# Editing a minibinder against an ABC transporter domain

A greasy patch ringed by charges sets a binder two tasks. It has to fit nonpolar side chains against exposed leucines, isoleucines and valines, while offering suitable partners to the acidic and basic residues around them. Here that patch lies on the helices of an ABC transporter domain-containing protein from the PVC group of bacteria, and the binder is a 63-residue, three-helix miniprotein.

Target sequence: MIDTTGQPVVRVVDLVKRFDDRAVLDGVNLQVIQGETMVIMGGSGCGKSTLLRHMIGSIWPDEGYVELFGQNIAELNDDQFDAIRKRFGILFQSGALFNSMTVGENIALPLKEHTDLDDDTINVIVTIKLELVGLREAAHLMPAEISGGMKKRAGLARALAMDARVSFYDEPTGNLDPKTGRLIVDLLHSLRTEDRTVMIATHDDAIAAKADLILEMRDGRLIGA

Starting design: MSRSERDEQEERILKEMIAILEALLQDDDYKNDPRRRRKIEKLLKTAKRQLKKVEERMAERKR

Modelled complex:
Amino acid sequence: MIDTTGQPVVRVVDLVKRFDDRAVLDGVNLQVIQGETMVIMGGSGCGKSTLLRHMIGSIWPDEGYVELFGQNIAELNDDQFDAIRKRFGILFQSGALFNSMTVGENIALPLKEHTDLDDDTINVIVTIKLELVGLREAAHLMPAEISGGMKKRAGLARALAMDARVSFYDEPTGNLDPKTGRLIVDLLHSLRTEDRTVMIATHDDAIAAKADLILEMRDGRLIGA
Amino acid sequence: MSRSERDEQEERILKEMIAILEALLQDDDYKNDPRRRRKIEKLLKTAKRQLKKVEERMAERKR
């Protein structure tokens, strides 16, 4: 009865983006279906991060378009886009922490807003997610007190704690030692359910090995797509 | 979000945390450090207690 392929979450159509006349994205087409784990593979500078930024509406293309849940995001007003953002985990953001809260409070906030977990349990989650990203002793610090690299890792911890229906990860193991990276790979794999859509830009073969869809990117283009 | 949807989300979060904590207990860095091991065991006990409460609520709703 019900379609098992799910509905499109993201569609990218003939996408071109140039910086200083250099095409960083040069005619990209892809589709991600609800429930898929999609990995974009490629070397440094191939356009992976730029492509993800288009998918979440952080940057606008020179040609082509992006649809989220069937809607061209260039046609959405701020309120409509905010509604779609609530459906996506915002995982790509370094420095996206609330400056009025500590690192630990930033990670705890979504759990307090969306669950009835008690404070002791939320503290367990915050403690372990910070440990996973190598910020064990940073829970009490304010975002202004930590480096940009630490902010990126704190954002990853928050994203991993939120159990988002749709999530985007940009090089999630890139700032981590190999052992911690393996734990993150296992965690990302465990997020797969029929209701969870995960998009990851990475060069880490271990992440790609567990994906439903692997797309290779080179010089701003998907290869073999 | 409905109470049922919140319970299911909490169950997933807690099962994930328990899996992570159990994996850490098998890691040599934690296995061979009694202070760290005891901390992880305490966190695991807390997560398991909360999971039991969530599962009991879910079971009662289905009666």
């Amino acid at each position: 009865m019900i379609d098992t392929t799910g509905q499109p979450v993201v569609r990218v159509v003939d996408l071109v983006k140039r910086f200083d006349d250099r095409a960083v994205l040069d005619g990209v087409n892809l589709q991600v279906i609800q429930g898929e784990t999609m990995v974009i593979m490629g070397g440094s500078g191939c356009g992976k991060s730029t492509l993800l930024r288009h998918m979440i509406g952080s940057i606008w293309p020179d040609e082509g378009y992006v649809e989220l849940f069937g809607q061209n995001i260039a046609e959405l007003n701020d309120d409509q886009f905010d509604a779609i953002r609530k459906r996506f985990g915002i995982l790509f953001q370094s420095g996206a922490l609330f400056n009025s809260m500590t690192v630990g409070e930033n990670i705890a906030l979504p759990l307090k807003e969306h669950t009835d977990l008690d404070d002791d349990t939320i503290n367990v989650i915050v403690t372990i997610k910070l440990e996973l990203v190598g910020l064990r002793e940073a829970a009490h610090l304010m975002p202004a007190e930590i480096s940009g690299g630490m902010k990126k890792r704190a954002g990853l911890a928050r994203a991993l704690a939120m159990d988002a229906r749709v999530s985007f990860y940009d090089e999630p193991t890139g700032n981590l030692d190999p052992k911690t990276g393996r734990l993150i790979v296992d965690l990302l794999h465990s997020l797969r359910t029929e209701d969870r859509t995960v998009m990851i830009a990475t060069h880490d073969d271990a992440i790609a090995a567990k994906a439903d869809l692997i797309l290779e990117m080179r010089d701003g283009r998907l290869i073999g797509a | 979000m409905s109470r049922s949807e919140r319970d299911e989300q909490e169950e997933r979060i807690l099962k994930e945390m328990i899996a992570i904590l159990e994996a850490l207990l098998q890691d040599d860095d934690y296995k061979n450090d009694p202070r760290r091991r005891r901390k992880i065991e305490k966190l695991l006990k807390t997560a398991k207690r909360q999971l039991k409460k969530v599962e009991e609520r879910m079971a009662e709703r289905k009666r």

All structures and binding effects described here come from a predictive model, with no laboratory measurement behind them. Each variant is built on the best design so far, called the template.

## L21D

Judged against the template, L21D confers diminished predicted binding. In the binder's first helix, L21 rests against target I128, which the aspartate only grazes. The likely cost is placing a carboxylate, which prefers water, beside a hydrocarbon surface. Binder T46 and Q50 also lose their packing with target D120 and L117, respectively. The template keeps L21.

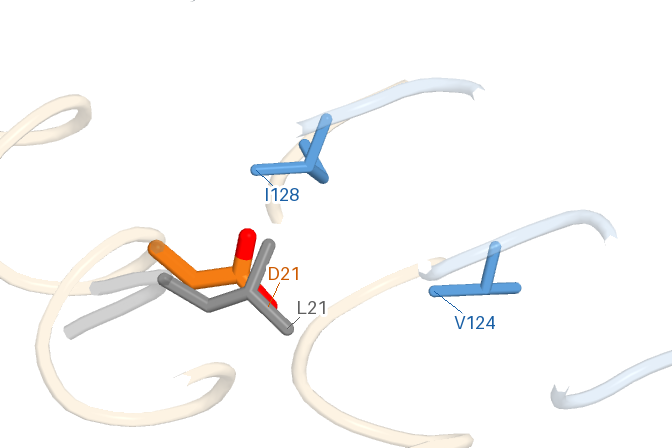
L21D beside target V124 and I128, with the old side chain in gray, the new one in orange and target residues in blue. The close-ups each come from a single predicted structure, whose polar contacts are dashed; the text goes by what most predictions agree on, which may be fewer bonds.

## I20K

Checked in silico, I20K looks like a downgrade. Binder I20, also in the first helix, lies against target L187, whereas the lysine cannot be placed with confidence. A flexible, charged side chain may be a poor match for this largely nonpolar spot. The edit is dropped.

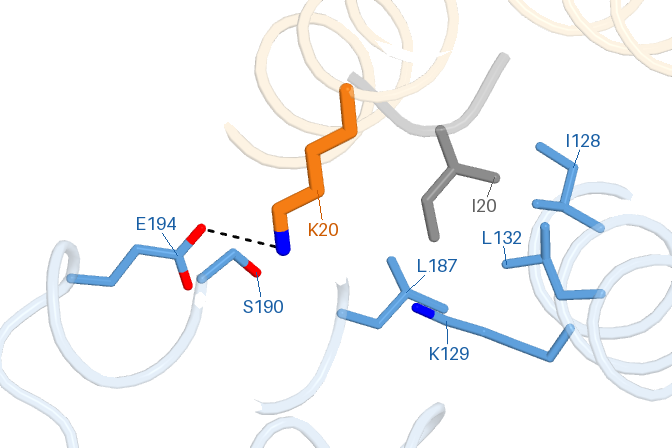
I20K with target I128, K129, L132, L187, S190 and E194.

## M1S and E10L

Against the target, M1S with E10L makes for a far worse predicted binder. At the binder's tip, M1 only brushes target H114. E10, in the first helix, lies along target T115, D116 and L117 and hydrogen-bonds to the D116 backbone, despite that residue's like charge.

Neither replacement takes a well-defined position. Leucine's side chain cannot make the hydrogen bond, which is a plausible explanation, but the paired edits cannot be separated. Both are discarded.

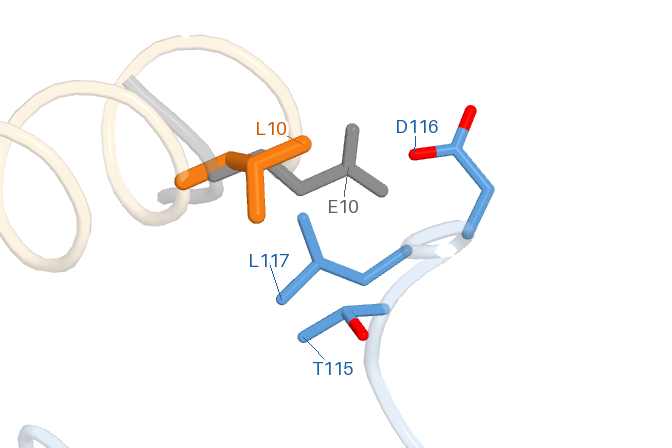
E10L with target T115, D116 and L117.

## Q50I

Compared with the template, Q50I weakens modelled binding. From the binder's third helix, Q50 touches target L117 and T121 and hydrogen-bonds to the latter. Isoleucine has no reliable placement, and it probably lacks the reach and polar tip that suit this edge of the patch. Q50 stays.

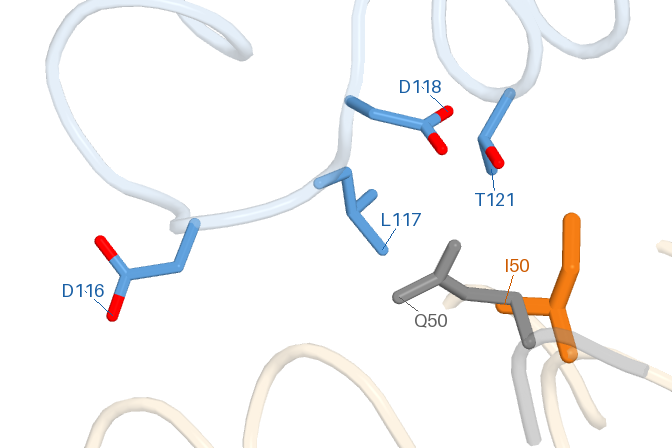
Q50I with target D116, L117, D118 and T121.

## M17A

In silico, M17A looks like an upgrade. Methionine in the binder's first helix spreads over target V124, I125 and I128. Alanine scarcely reaches I128, and binder L43 loses its contact with that residue too.

These losses do not explain the gain. Perhaps methionine crowds the interface, or alanine's strong helical preference helps. M17A enters the template.

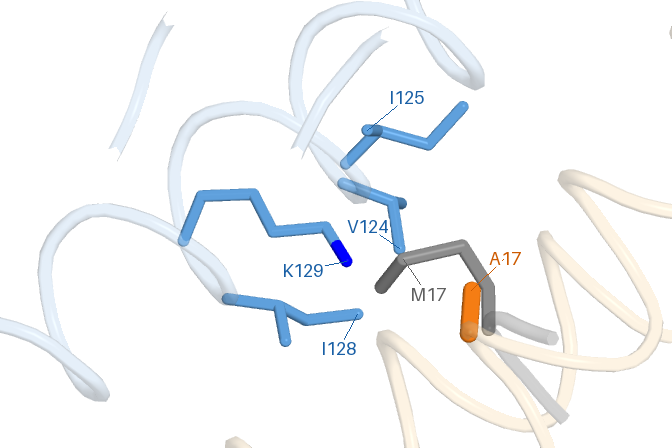
M17A with target V124, I125, I128 and K129.

## L21A and L43A

Together, L21A and L43A make for a better predicted binder. In the binder's first helix, A21 keeps the leucine's contact with target I128. In the third, position 43 trades target V124 for I128.

The surroundings shift as well. Binder I13 exchanges target I125 for L111, binder I20 gains target K129, and binder L24 gains target E131. Binder L14 and T46 let go of target L117 and D120, respectively.

Smaller side chains may let the helices settle more comfortably, though neither edit can take the credit alone. The result also suggests that aspartate's trouble at position 21 lies more in its charge than in lost bulk. Both alanines join M17A in the template.

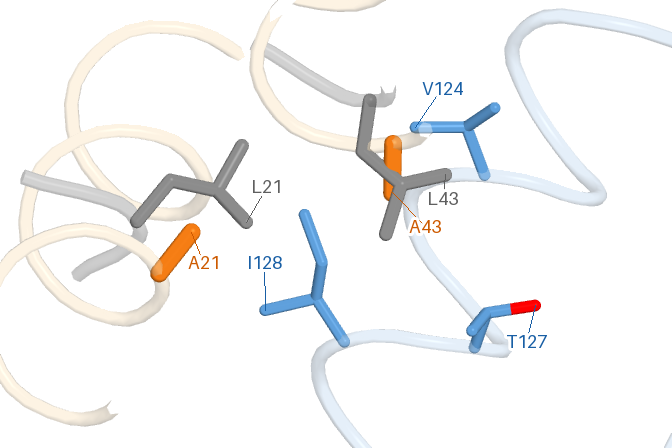
L21A and L43A with target V124, T127 and I128.

## D27W

Judged against the new template, D27W confers essentially no change in predicted binding. In a binder loop, D27 touches target K179 and forms a salt bridge with it. Tryptophan gives up the charge pair but covers target K179, T180 and L183, while binder R12 and A43 pick up target R196 and V124, respectively. The added packing may simply offset the lost bridge. D27 remains.

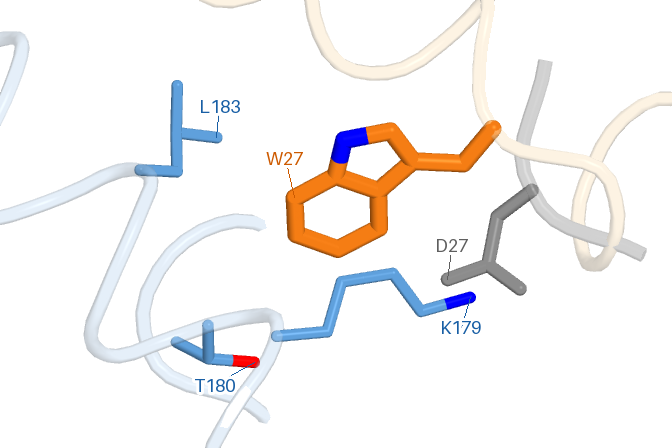
D27W with target K179, T180 and L183.

## I20H

Checked computationally, I20H looks like a wash. Binder I20 now nestles among target I128, K129, L132 and L187. Histidine loses I128, keeps the others and hydrogen-bonds to K129. Elsewhere, binder I13 gains target M162 and binder A43 gains target V124.

A mostly neutral ring seems easier to accommodate here than lysine, although the lysine result comes from an earlier template. I20 is retained.

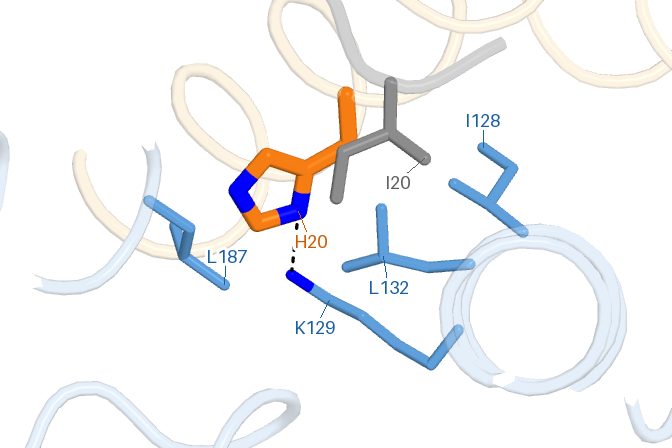
I20H with target I128, K129, L132 and L187.

## K42R

Against the target, K42R makes for a virtually unchanged binder in the model. Neither lysine nor arginine at this third-helix position holds a consistent target contact, and the positive charge is preserved, so there is presumably little to gain or lose. The template keeps K42.

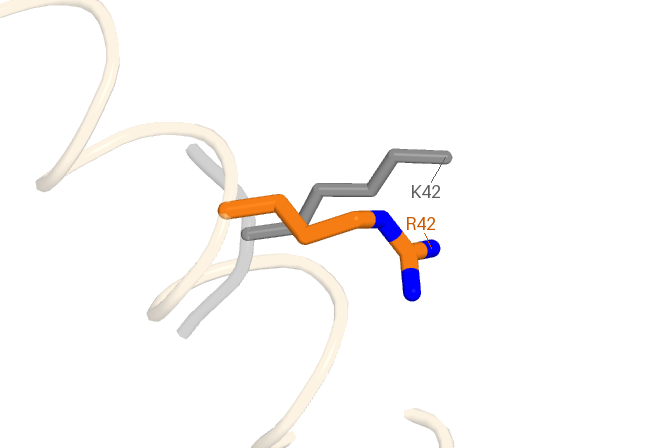
K42R, with no target residue near enough to be drawn.

## R36L

Relative to the template, R36L leaves predicted binding about the same. R36, in the binder's third helix, forms a salt bridge with target E131 but also presses against the positively charged target R136. Leucine keeps the R136 contact while removing both attraction and repulsion, which may cancel. Binder Y30 gains a hydrogen bond to target R136, and binder L24 loses target E131. The edit is not adopted.

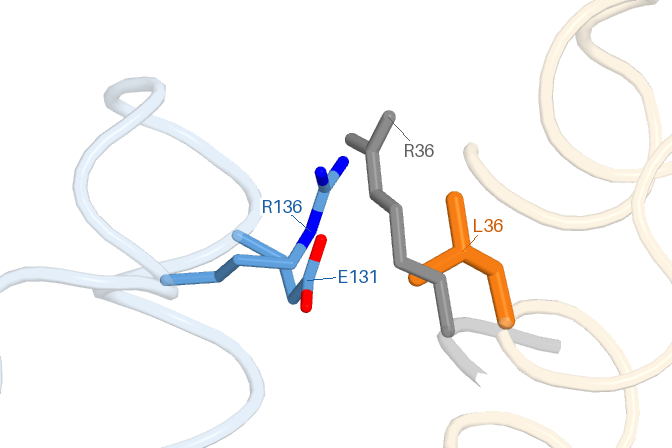
R36L with target E131 and R136.

## Q9L and D27W

In silico, Q9L with D27W looks like an even trade. Q9, in the binder's first helix, skims target H114, T115, M162 and D163, while leucine sits more firmly on H114 and T115. Binder W27 again replaces a salt bridge with packing across target K179, T180 and L183.

Binder R6 adds packing with target T115 and D116, and binder I13 regains target I125. Extra contact evidently does not guarantee a better prediction, and neither edit is kept.

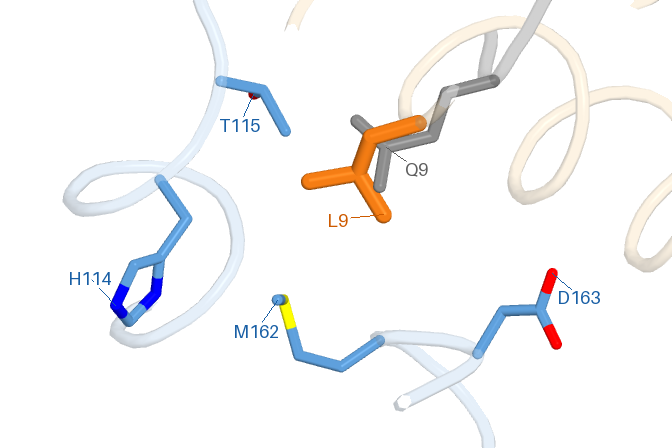
Q9L with target H114, T115, M162 and D163.

## D27W and R36K

Combining D27W with R36K makes for a binder of much the same predicted strength. The tryptophan spans target K179, T180 and L183 as before, while the lysine holds neither of arginine's contacts with target E131 and R136. The salt bridges from both positions appear dispensable, at least with tryptophan present. The template is unchanged.

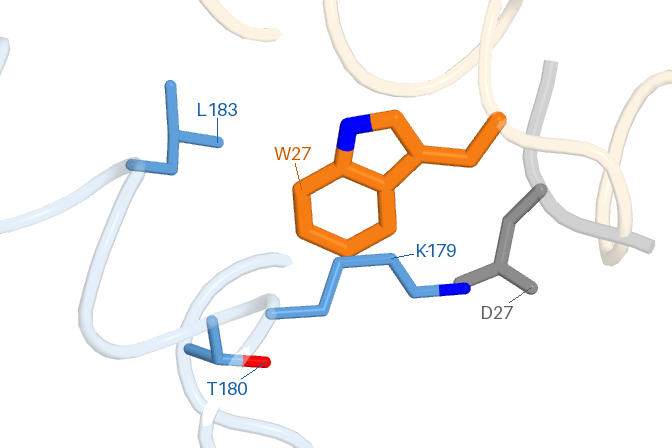
D27W beside target K179, T180 and L183.

## L14Y and R36M

Judged against the template, L14Y with R36M confers greatly diminished predicted binding. In the binder's first helix, L14 contacts target I125, whereas tyrosine lies against target L117 and T121. Binder M36 keeps target R136 but loses the bridge to E131.

Although binder I13 regains target I125, binder E10 loses its packing with target T115 and its hydrogen bond to the D116 backbone. Binder Q50 also loses its packing with target T121. Since position 36 tolerates other replacements, the likelier cause is the bulky tyrosine displacing its neighbours, but no variant isolates it. Both edits are dropped.

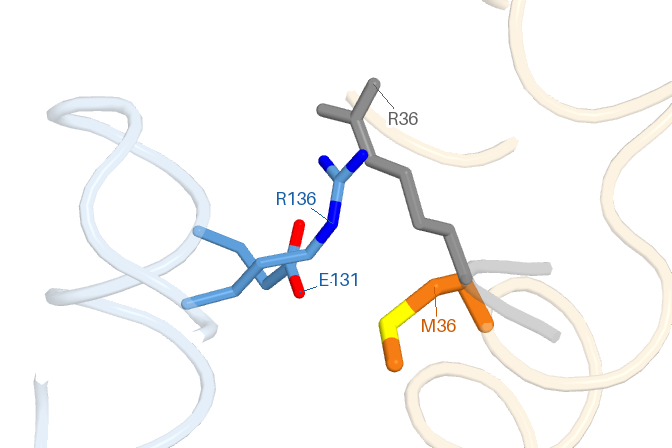
R36M with target E131 and R136.

## Y30H

Checked in silico, Y30H looks like a wash. Y30, in the binder's second helix, leans on target E131 and hydrogen-bonds to it. Histidine does both as well, suggesting that either polar ring can serve, and binder Q9 gains packing with target D163. Y30 stays.

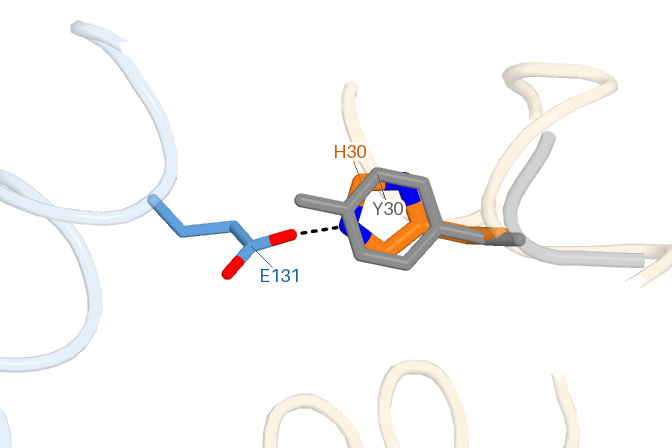
Y30H with target E131.

## R36I

Against the target, R36I makes for an essentially unchanged binder, as modelled. Like leucine, isoleucine touches target R136, shedding both the like-charge repulsion there and the bridge to target E131. Binder I13 regains target I125. The two electrostatic changes may again balance, and the template keeps R36.

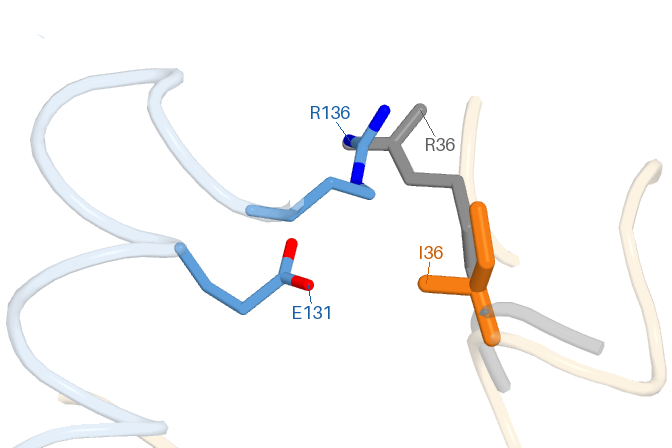
R36I with target E131 and R136.

## The final design: M17A, L21A and L43A

The best design overall carries M17A, L21A and L43A. It is predicted to bind far better than the starting design, with a confidently modelled interface.

Final sequence: MSRSERDEQEERILKEAIAIAEALLQDDDYKNDPRRRRKIEKALKTAKRQLKKVEERMAERKR

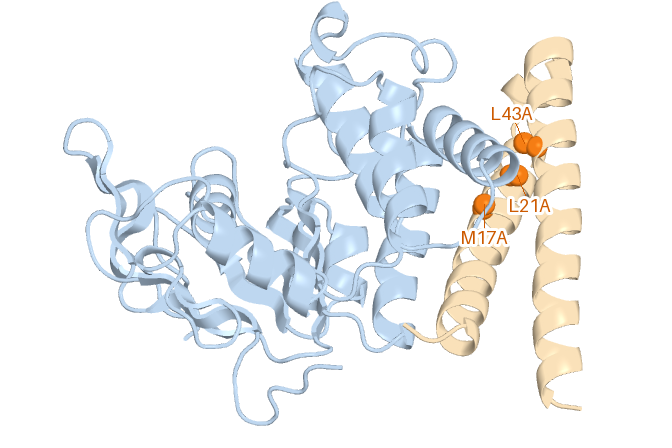
The final complex, with the target in pale blue, the binder in pale orange and side chains that differ from the start as orange spheres.

## What this target wants

At the centre, the predictions favor small, nonpolar side chains facing target I128: alanine at binder position 17, and at 21 and 43 as a pair. Larger hydrophobic residues pack alongside, with binder I13 on target L111, binder L14 on target I125, and binder I20 reaching target L132 and L187. Histidine is tolerated at 20, but lysine there and aspartate at 21 are disfavored.

Near the target's T115 to L117 loop, the predictions favor keeping binder E10, with its hydrogen bond to the target backbone, and binder Q50 beside target T121. Isoleucine at 50 is best avoided. Leucine at 10 and tyrosine at 14 are suspect, though each appears only alongside another edit.

Around the rim, the modelled salt bridges link binder R3 and R6 to target D116, binder R12 to target D163, and binder E16 to target K129, but no variant tests their worth. Binder positions 9, 27, 30, 36 and 42 accept substitutions without predicted gain. The predictions reward a compact, nonpolar fit at the centre more than added contact at the edges.